# Reading a Nanobody Interface, Swap by Swap

The starting design is a 122-residue nanobody that the prediction cannot place reliably on its target, a helix-turn-helix (HTH) domain-containing protein from Chitinophaga.

Target: MSREIFHRIQRIDYFIRIKNTGTPAELAEKIGICERSVYLYLNIMKELGAPIKFSNSRQSYYYDEDGSFMMAFHPKCNVTTRL

Starting nanobody: QVQLQESGGGLVQAGGSLRLSCAASGNIREILYSGWYRQAPGKEREFVASIDIDGITNYADSVKGRFTISRDNAKNTVYLQMNSLKPEDTAVYYCAVLVLYRDSPDYVYVYWGQGTQVTVSS

Folding the sequences together gives this model.
Amino acid sequence: MSREIFHRIQRIDYFIRIKNTGTPAELAEKIGICERSVYLYLNIMKELGAPIKFSNSRQSYYYDEDGSFMMAFHPKCNVTTRL
Amino acid sequence: QVQLQESGGGLVQAGGSLRLSCAASGNIREILYSGWYRQAPGKEREFVASIDIDGITNYADSVKGRFTISRDNAKNTVYLQMNSLKPEDTAVYYCAVLVLYRDSPDYVYVYWGQGTQVTVSS
């Protein structure tokens, strides 16, 4: 049960990274949860620093900078460390 | 429903150590994630360290090797051991806890502490 919540967030992170979430209702269907839970998980991710935005033209959520979510957002670094 | 009690902050000289604590109580079936964040004046809140339900830890690059996150599951308490403190570590430190409520998997929420000040003098 507790690990299932991690897996749901990891799957949401994956779909956001590839820009293939769809609308909130479509993402709910992909994950197998209700739409209310999608908003709950997205809010948790945003509170923990994920730069999530929605694109009407792509019909998808996306990260406003490159990175991934592992219960905290970890931006990717270039060969030169960011300040 | 869930209460967080932070402690351990204060004033310390550069090179010194502090141990922060964040104790959670209330309607808790399981803590899925515990983390520490900090915010210096005029800056955005930044990630410091985290520990998940499997005990896997992550650290911001700026604190790796100096800070250690740990937990005591019996007390629902997470700790941040901060060694080799620098003036740039001066900030308000917040714990964040992702809590699963007793009733269902749909009852999961993030709780934040009120913050504890850490000041590192040169």

Nothing here is measured in a lab: every structure and outcome is computed. Numbering runs sequentially along each chain, without an antibody scheme. All swaps are in the nanobody, and each mutant is built on and compared with the incumbent, the best design so far.

## 1. D52W

What happens when a CDR2 aspartate becomes tryptophan?

Result: A large predicted gain makes this the incumbent. The nanobody now settles in place, with W52 against target helix residues F6 and I9. A broad ring probably suits these hydrophobic neighbors better than a small, charged group.

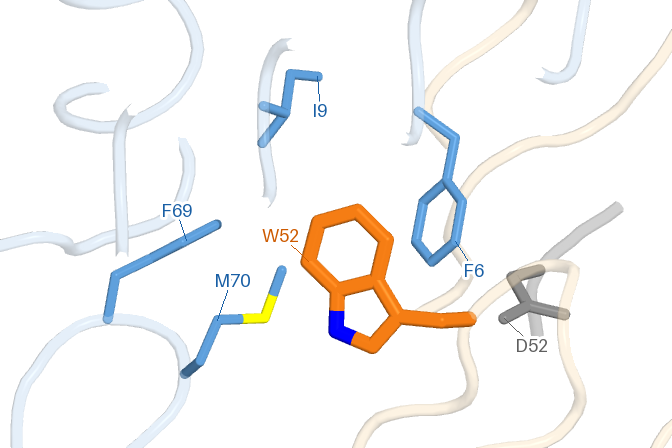
D52W near target F6, I9, F69 and M70, with the old side chain gray, the new one orange and target residues blue. Each close-up shows one of several predicted models, with close polar atoms joined by dashes; the description keeps to bonds found in a majority of the models.

## 2. R29F, Y59V

How do phenylalanine in CDR1 and valine in CDR2 fare?

Result: Computed binding is essentially level, and the incumbent stays. R29 only grazes target M1, F29 holds no lasting contact, and position 59 has none either way. CDR3 gains contacts with target M1 and I5 while others with I9 and L40 lapse, perhaps an even trade.

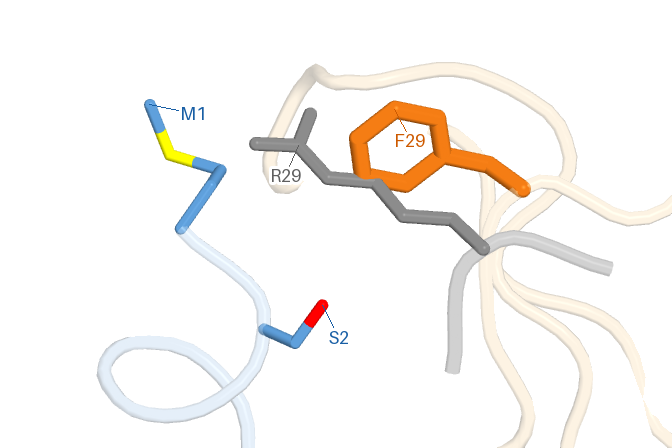
R29F with target M1 and S2.

## 3. W52N

Can asparagine stand in for tryptophan?

Result: The mutant ranks lower. N52 keeps target F6 but loses I9, and the nanobody moves: I53 and D54 leave F6, while Y33 gains a hydrogen bond to the target's M71 backbone. That apparently cannot repay the lost hydrophobic cover.

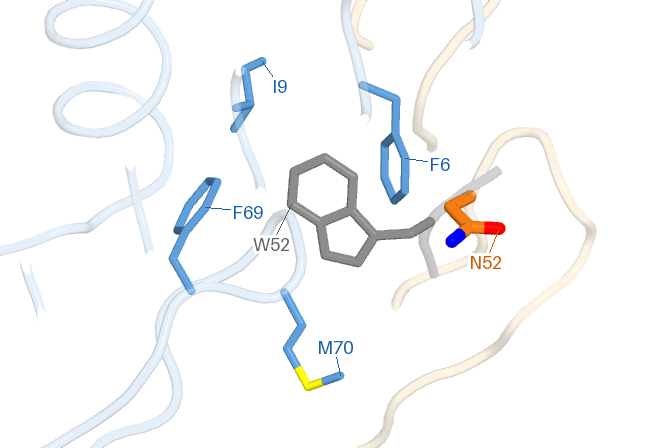
W52N with target F6, I9, F69 and M70.

## 4. L32F, L100F

What if leucines in CDR1 and CDR3 become aromatic?

Result: Predicted affinity decreases sharply, and no reliable placement survives. In the incumbent, L32 touches target S2 and I5, and L100 touches S2. Rings may crowd the start of this helix, though either swap could be responsible.

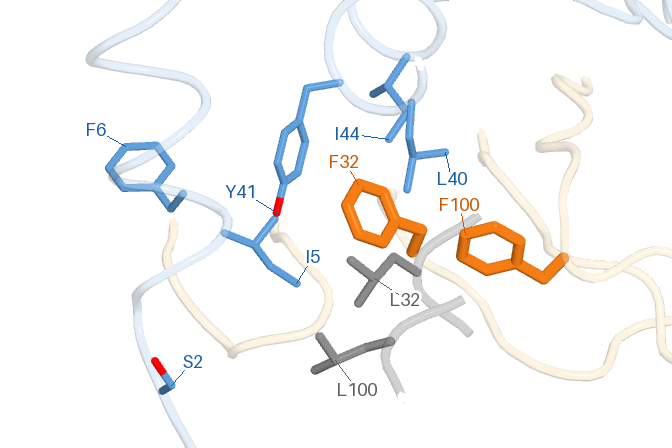
L32F and L100F with target S2, I5, F6, L40, Y41 and I44.

## 5. W52Y, L100Y

How does tyrosine do at these two positions?

Result: The predicted loss is large. W52's contacts with target F6 and I9 and L100's with S2 give way to an uncertain arrangement. Both mutants with a ring at 100 fare badly, but each carries a second swap, so the cause stays open.

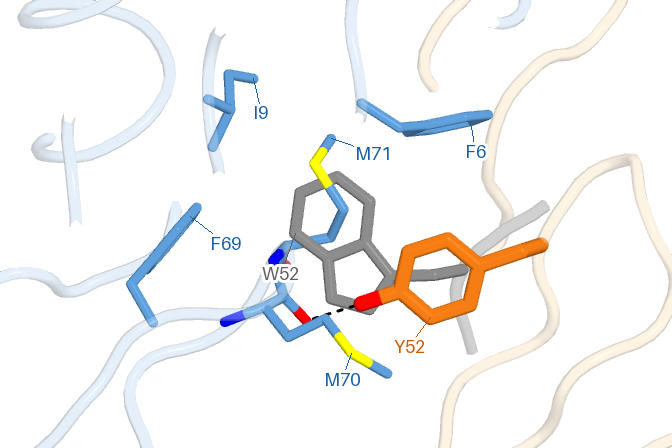
W52Y with target F6, I9, F69, M70 and M71.

## 6. Y33R, Y107W

What follows from replacing a tyrosine in CDR1 and another in CDR3?

Result: Computed binding goes down steeply, leaving the docking unresolved. In the incumbent, Y33 rests on target L48 and Y107 on target L40. Arginine's charge may sit poorly beside leucine, or tryptophan may be too bulky.

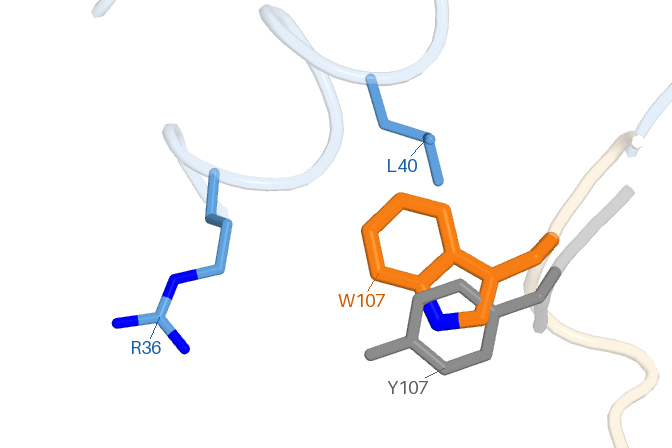
Y107W laid onto the earlier pose, with target R36 and L40.

## 7. E30R, D54E

What about reversing a CDR1 charge and lengthening a CDR2 acid?

Result: The pair is predicted to be very harmful, and no dependable complex emerges. Beforehand, E30 hydrogen-bonds to target S2 and D54 lies against target F6. Arginine cannot accept a hydrogen bond as glutamate does, which may matter, but its effect is not isolated.

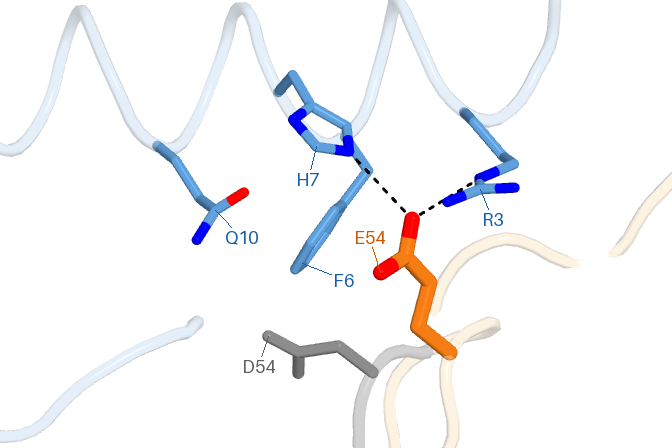
D54E with target R3, F6, H7 and Q10.

## 8. L32I, Y101P

What do a leucine isomer in CDR1 and a proline in CDR3 bring?

Result: The mutant ranks higher and becomes the incumbent. Where L32 touches target S2 and I5, I32 touches I5 and F6, a more hydrophobic pairing. Position 101 has no persistent contact either way, and Y107 leaves target L40. Proline might stiffen the loop, so neither swap gets sole credit.

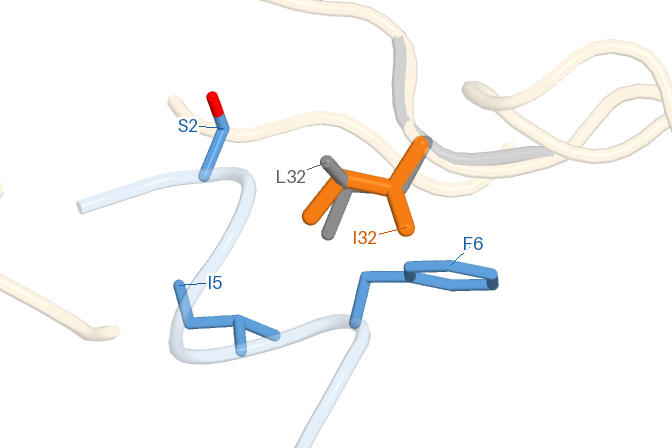
L32I with target S2, I5 and F6.

## 9. I32L, W52D

What if both positions return to their starting residues?

Result: Predicted affinity decreases greatly. L32 goes back to target S2 and I5. W52 by now covers target F6, I9 and M71, whereas D52 reaches only F6. The nanobody repositions and D54 forms a salt bridge with target R3, seemingly poor compensation for the lost packing.

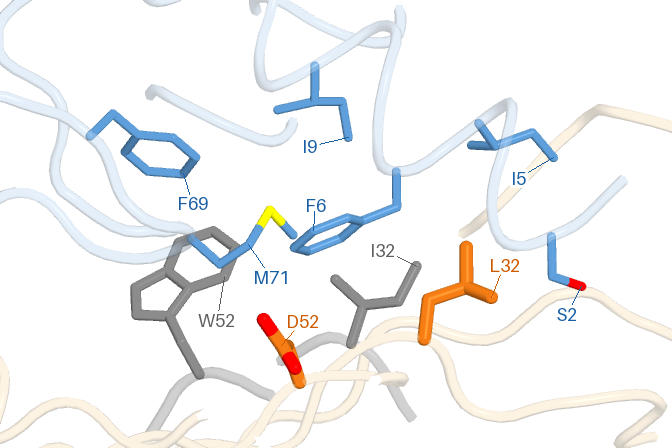
I32L and W52D with target S2, I5, F6, I9, F69 and M71.

## 10. W52N

How does asparagine behave in the current incumbent?

Result: It brings a large predicted loss. N52 holds target F6 but gives up I9 and M71. As the nanobody moves, Y33 again bonds to the target's M71 backbone, but I32 and D54 leave F6, and framework Y37 loses its hydrogen bond to the target's L48 backbone. This lone swap suggests that tryptophan positions the wider interface.

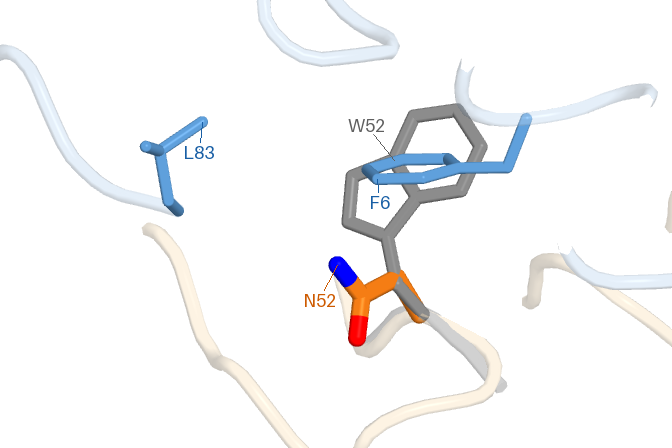
W52N with target F6 and L83, the old binder laid onto the new pose.

## 11. N58F

What does a ring at CDR2 position 58 do?

Result: The swap is predicted to be harmless but no improvement, so the incumbent stays. N58 merely brushes target loop residues M70 and M71, while F58 lies against both and A72. CDR3 also picks up target L40 and I44. The contacts do not explain the flat outcome.

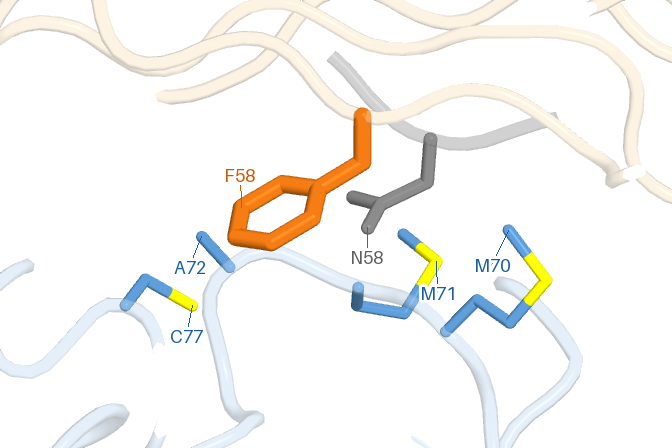
N58F with target M70, M71, A72 and C77.

## 12. I53Q, N58V

What if one CDR2 residue turns polar and another nonpolar?

Result: Computed binding goes down. I53 touches target F6, whereas Q53 hydrogen-bonds to target S2. V58 meets target P75 instead of M70 and M71, and W52 trades target I9 for F73. Thinner cover over F6 and I9 is a plausible cause.

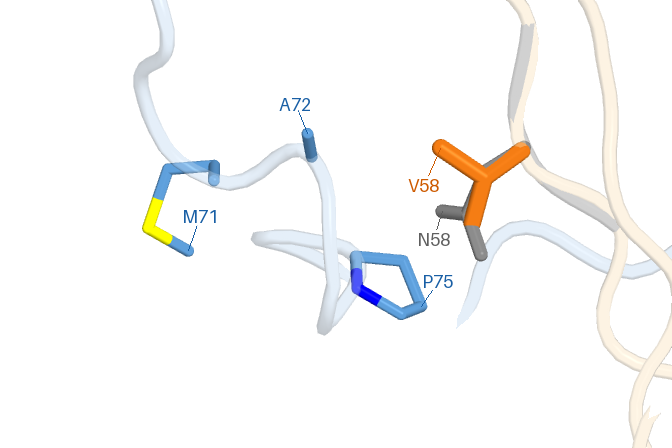
N58V with target M71, A72 and P75, the old binder laid onto the new pose.

## 13. L98N, D106S

How does CDR3 respond to two small, polar replacements?

Result: The mutant ranks far lower and cannot be placed with confidence. In the incumbent, L98 contacts target I44, and D106 skims target M1, I5, R8 and Y41. Losing either a hydrophobic partner for I44 or a negative charge near R8 could account for this.

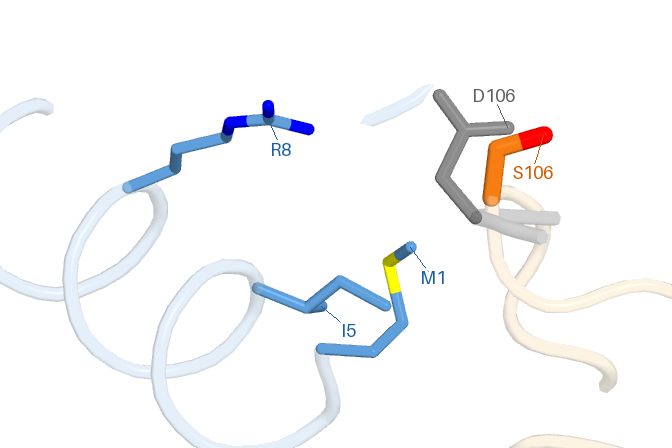
D106S laid onto the earlier pose, with target M1, I5 and R8.

## 14. W52N, I56N

What do two asparagines in CDR2 produce?

Result: Predicted affinity decreases markedly. N52 again keeps only target F6, and N56 loses I56's contact with target H74. The nanobody rearranges much as with W52N alone, which already gives a large predicted loss, so I56N's share is unclear.

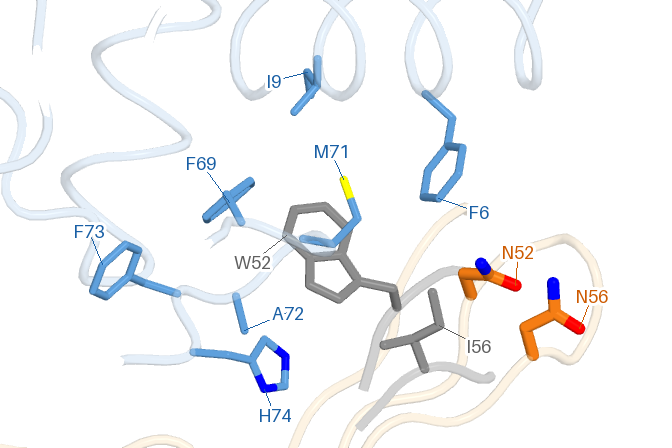
W52N and I56N with target F6, I9, F69, M71, A72, F73 and H74.

## 15. N58Y

And tyrosine at position 58?

Result: Computed binding hardly changes, and the incumbent stays. Y58 firms up N58's faint contact with target M70 and M71, while the nanobody moves and W52 exchanges M71 for M70. This site seems to tolerate rings without rewarding them.

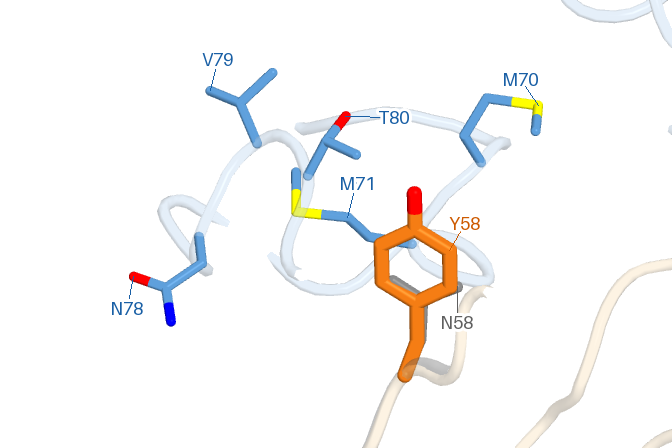
N58Y with target M70, M71, N78, V79 and T80, the old binder laid onto the new pose.

## 16. E30D, Y107E

What comes of a shorter acid in CDR1 and a new one in CDR3?

Result: The pair is predicted to be helpful and becomes the incumbent. E30 at this stage only touches target S2, while D30 also hydrogen-bonds to it, perhaps because its shorter reach fits. Neither Y107 nor E107 keeps a regular contact. V110 gains target I44, and W52 loses target M71. Either swap could supply the benefit.

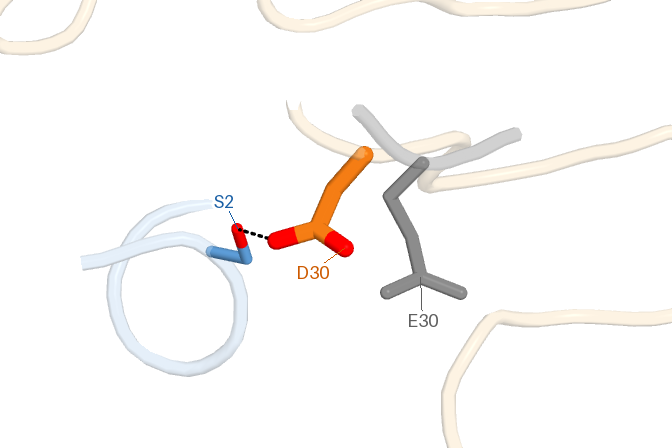
E30D with target S2.

## 17. Y33P, P105I

What if CDR1 gains a proline and CDR3 gives one up?

Result: The predicted loss is severe, with the placement left uncertain. In the incumbent, Y33 spans target L48 and M71, while P105 only grazes target M1. Removing the tyrosine ring is a likely culprit, although both swaps may also reshape the backbone.

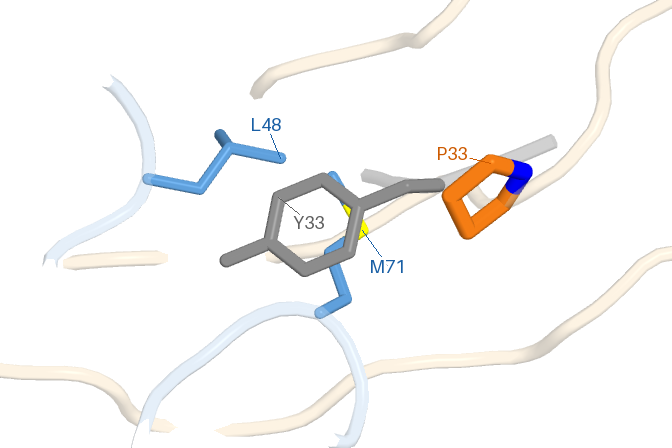
Y33P with target L48 and M71.

## 18. I53Y

How does tyrosine compare with isoleucine at CDR2 position 53?

Result: The mutant ranks lower. Y53 extends I53's contact with target F6 to S2 and R3, but D30 loses its packing against S2, and I32 and D54 leave F6. The larger ring appears to displace its neighbors.

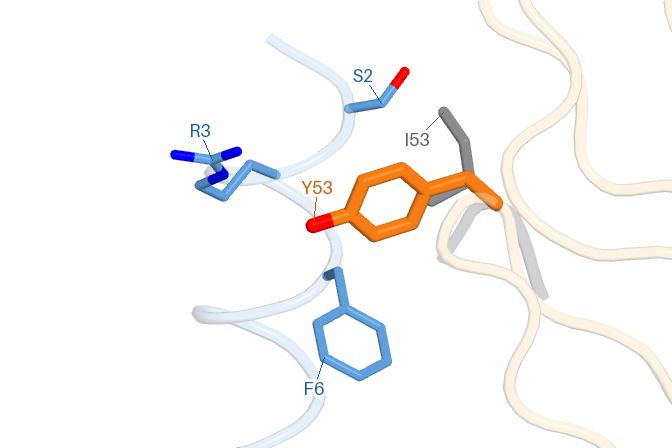
I53Y with target S2, R3 and F6.

## What the target wants

The best design is mutant 16, carrying E30D, L32I, D52W, Y101P and Y107E. It ranks far above the start, and its predicted interface is moderately confident.

Final nanobody: QVQLQESGGGLVQAGGSLRLSCAASGNIRDIIYSGWYRQAPGKEREFVASIWIDGITNYADSVKGRFTISRDNAKNTVYLQMNSLKPEDTAVYYCAVLVLPRDSPDEVYVYWGQGTQVTVSS

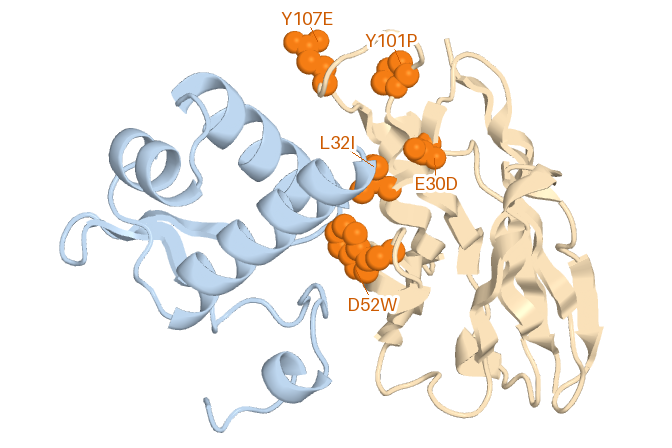
The final complex, with target pale blue, nanobody pale orange and side chains that differ from the start as orange spheres.

The predictions favor hydrophobic cover over the target's first helix. The firmest evidence supports tryptophan at nanobody position 52, against target F6, I9 and F73. Compact isoleucines at 32 and 53 flank F6, while L100 and V108 meet target I5.

A second patch, target I44 and L48, takes nonpolar contact from nanobody Y33, L98 and V110, with framework Y37 and F47 reaching target F69. Polar links complete the modelled interface, each running from nanobody to target: D30 to S2, D106 to R8, W112 to E47, Y37 to the L48 backbone and N58 to the A72 backbone. None is tested alone except N58, which is replaceable by a ring.

The predictions disfavor small polar residues at 52 and tyrosine at 53. Paired swaps also advise caution with rings at 32 and 100, arginine at 30, and the removal of Y33, L98 or D106. Added contacts alone do not ensure a predicted gain, especially when they disturb those around target F6.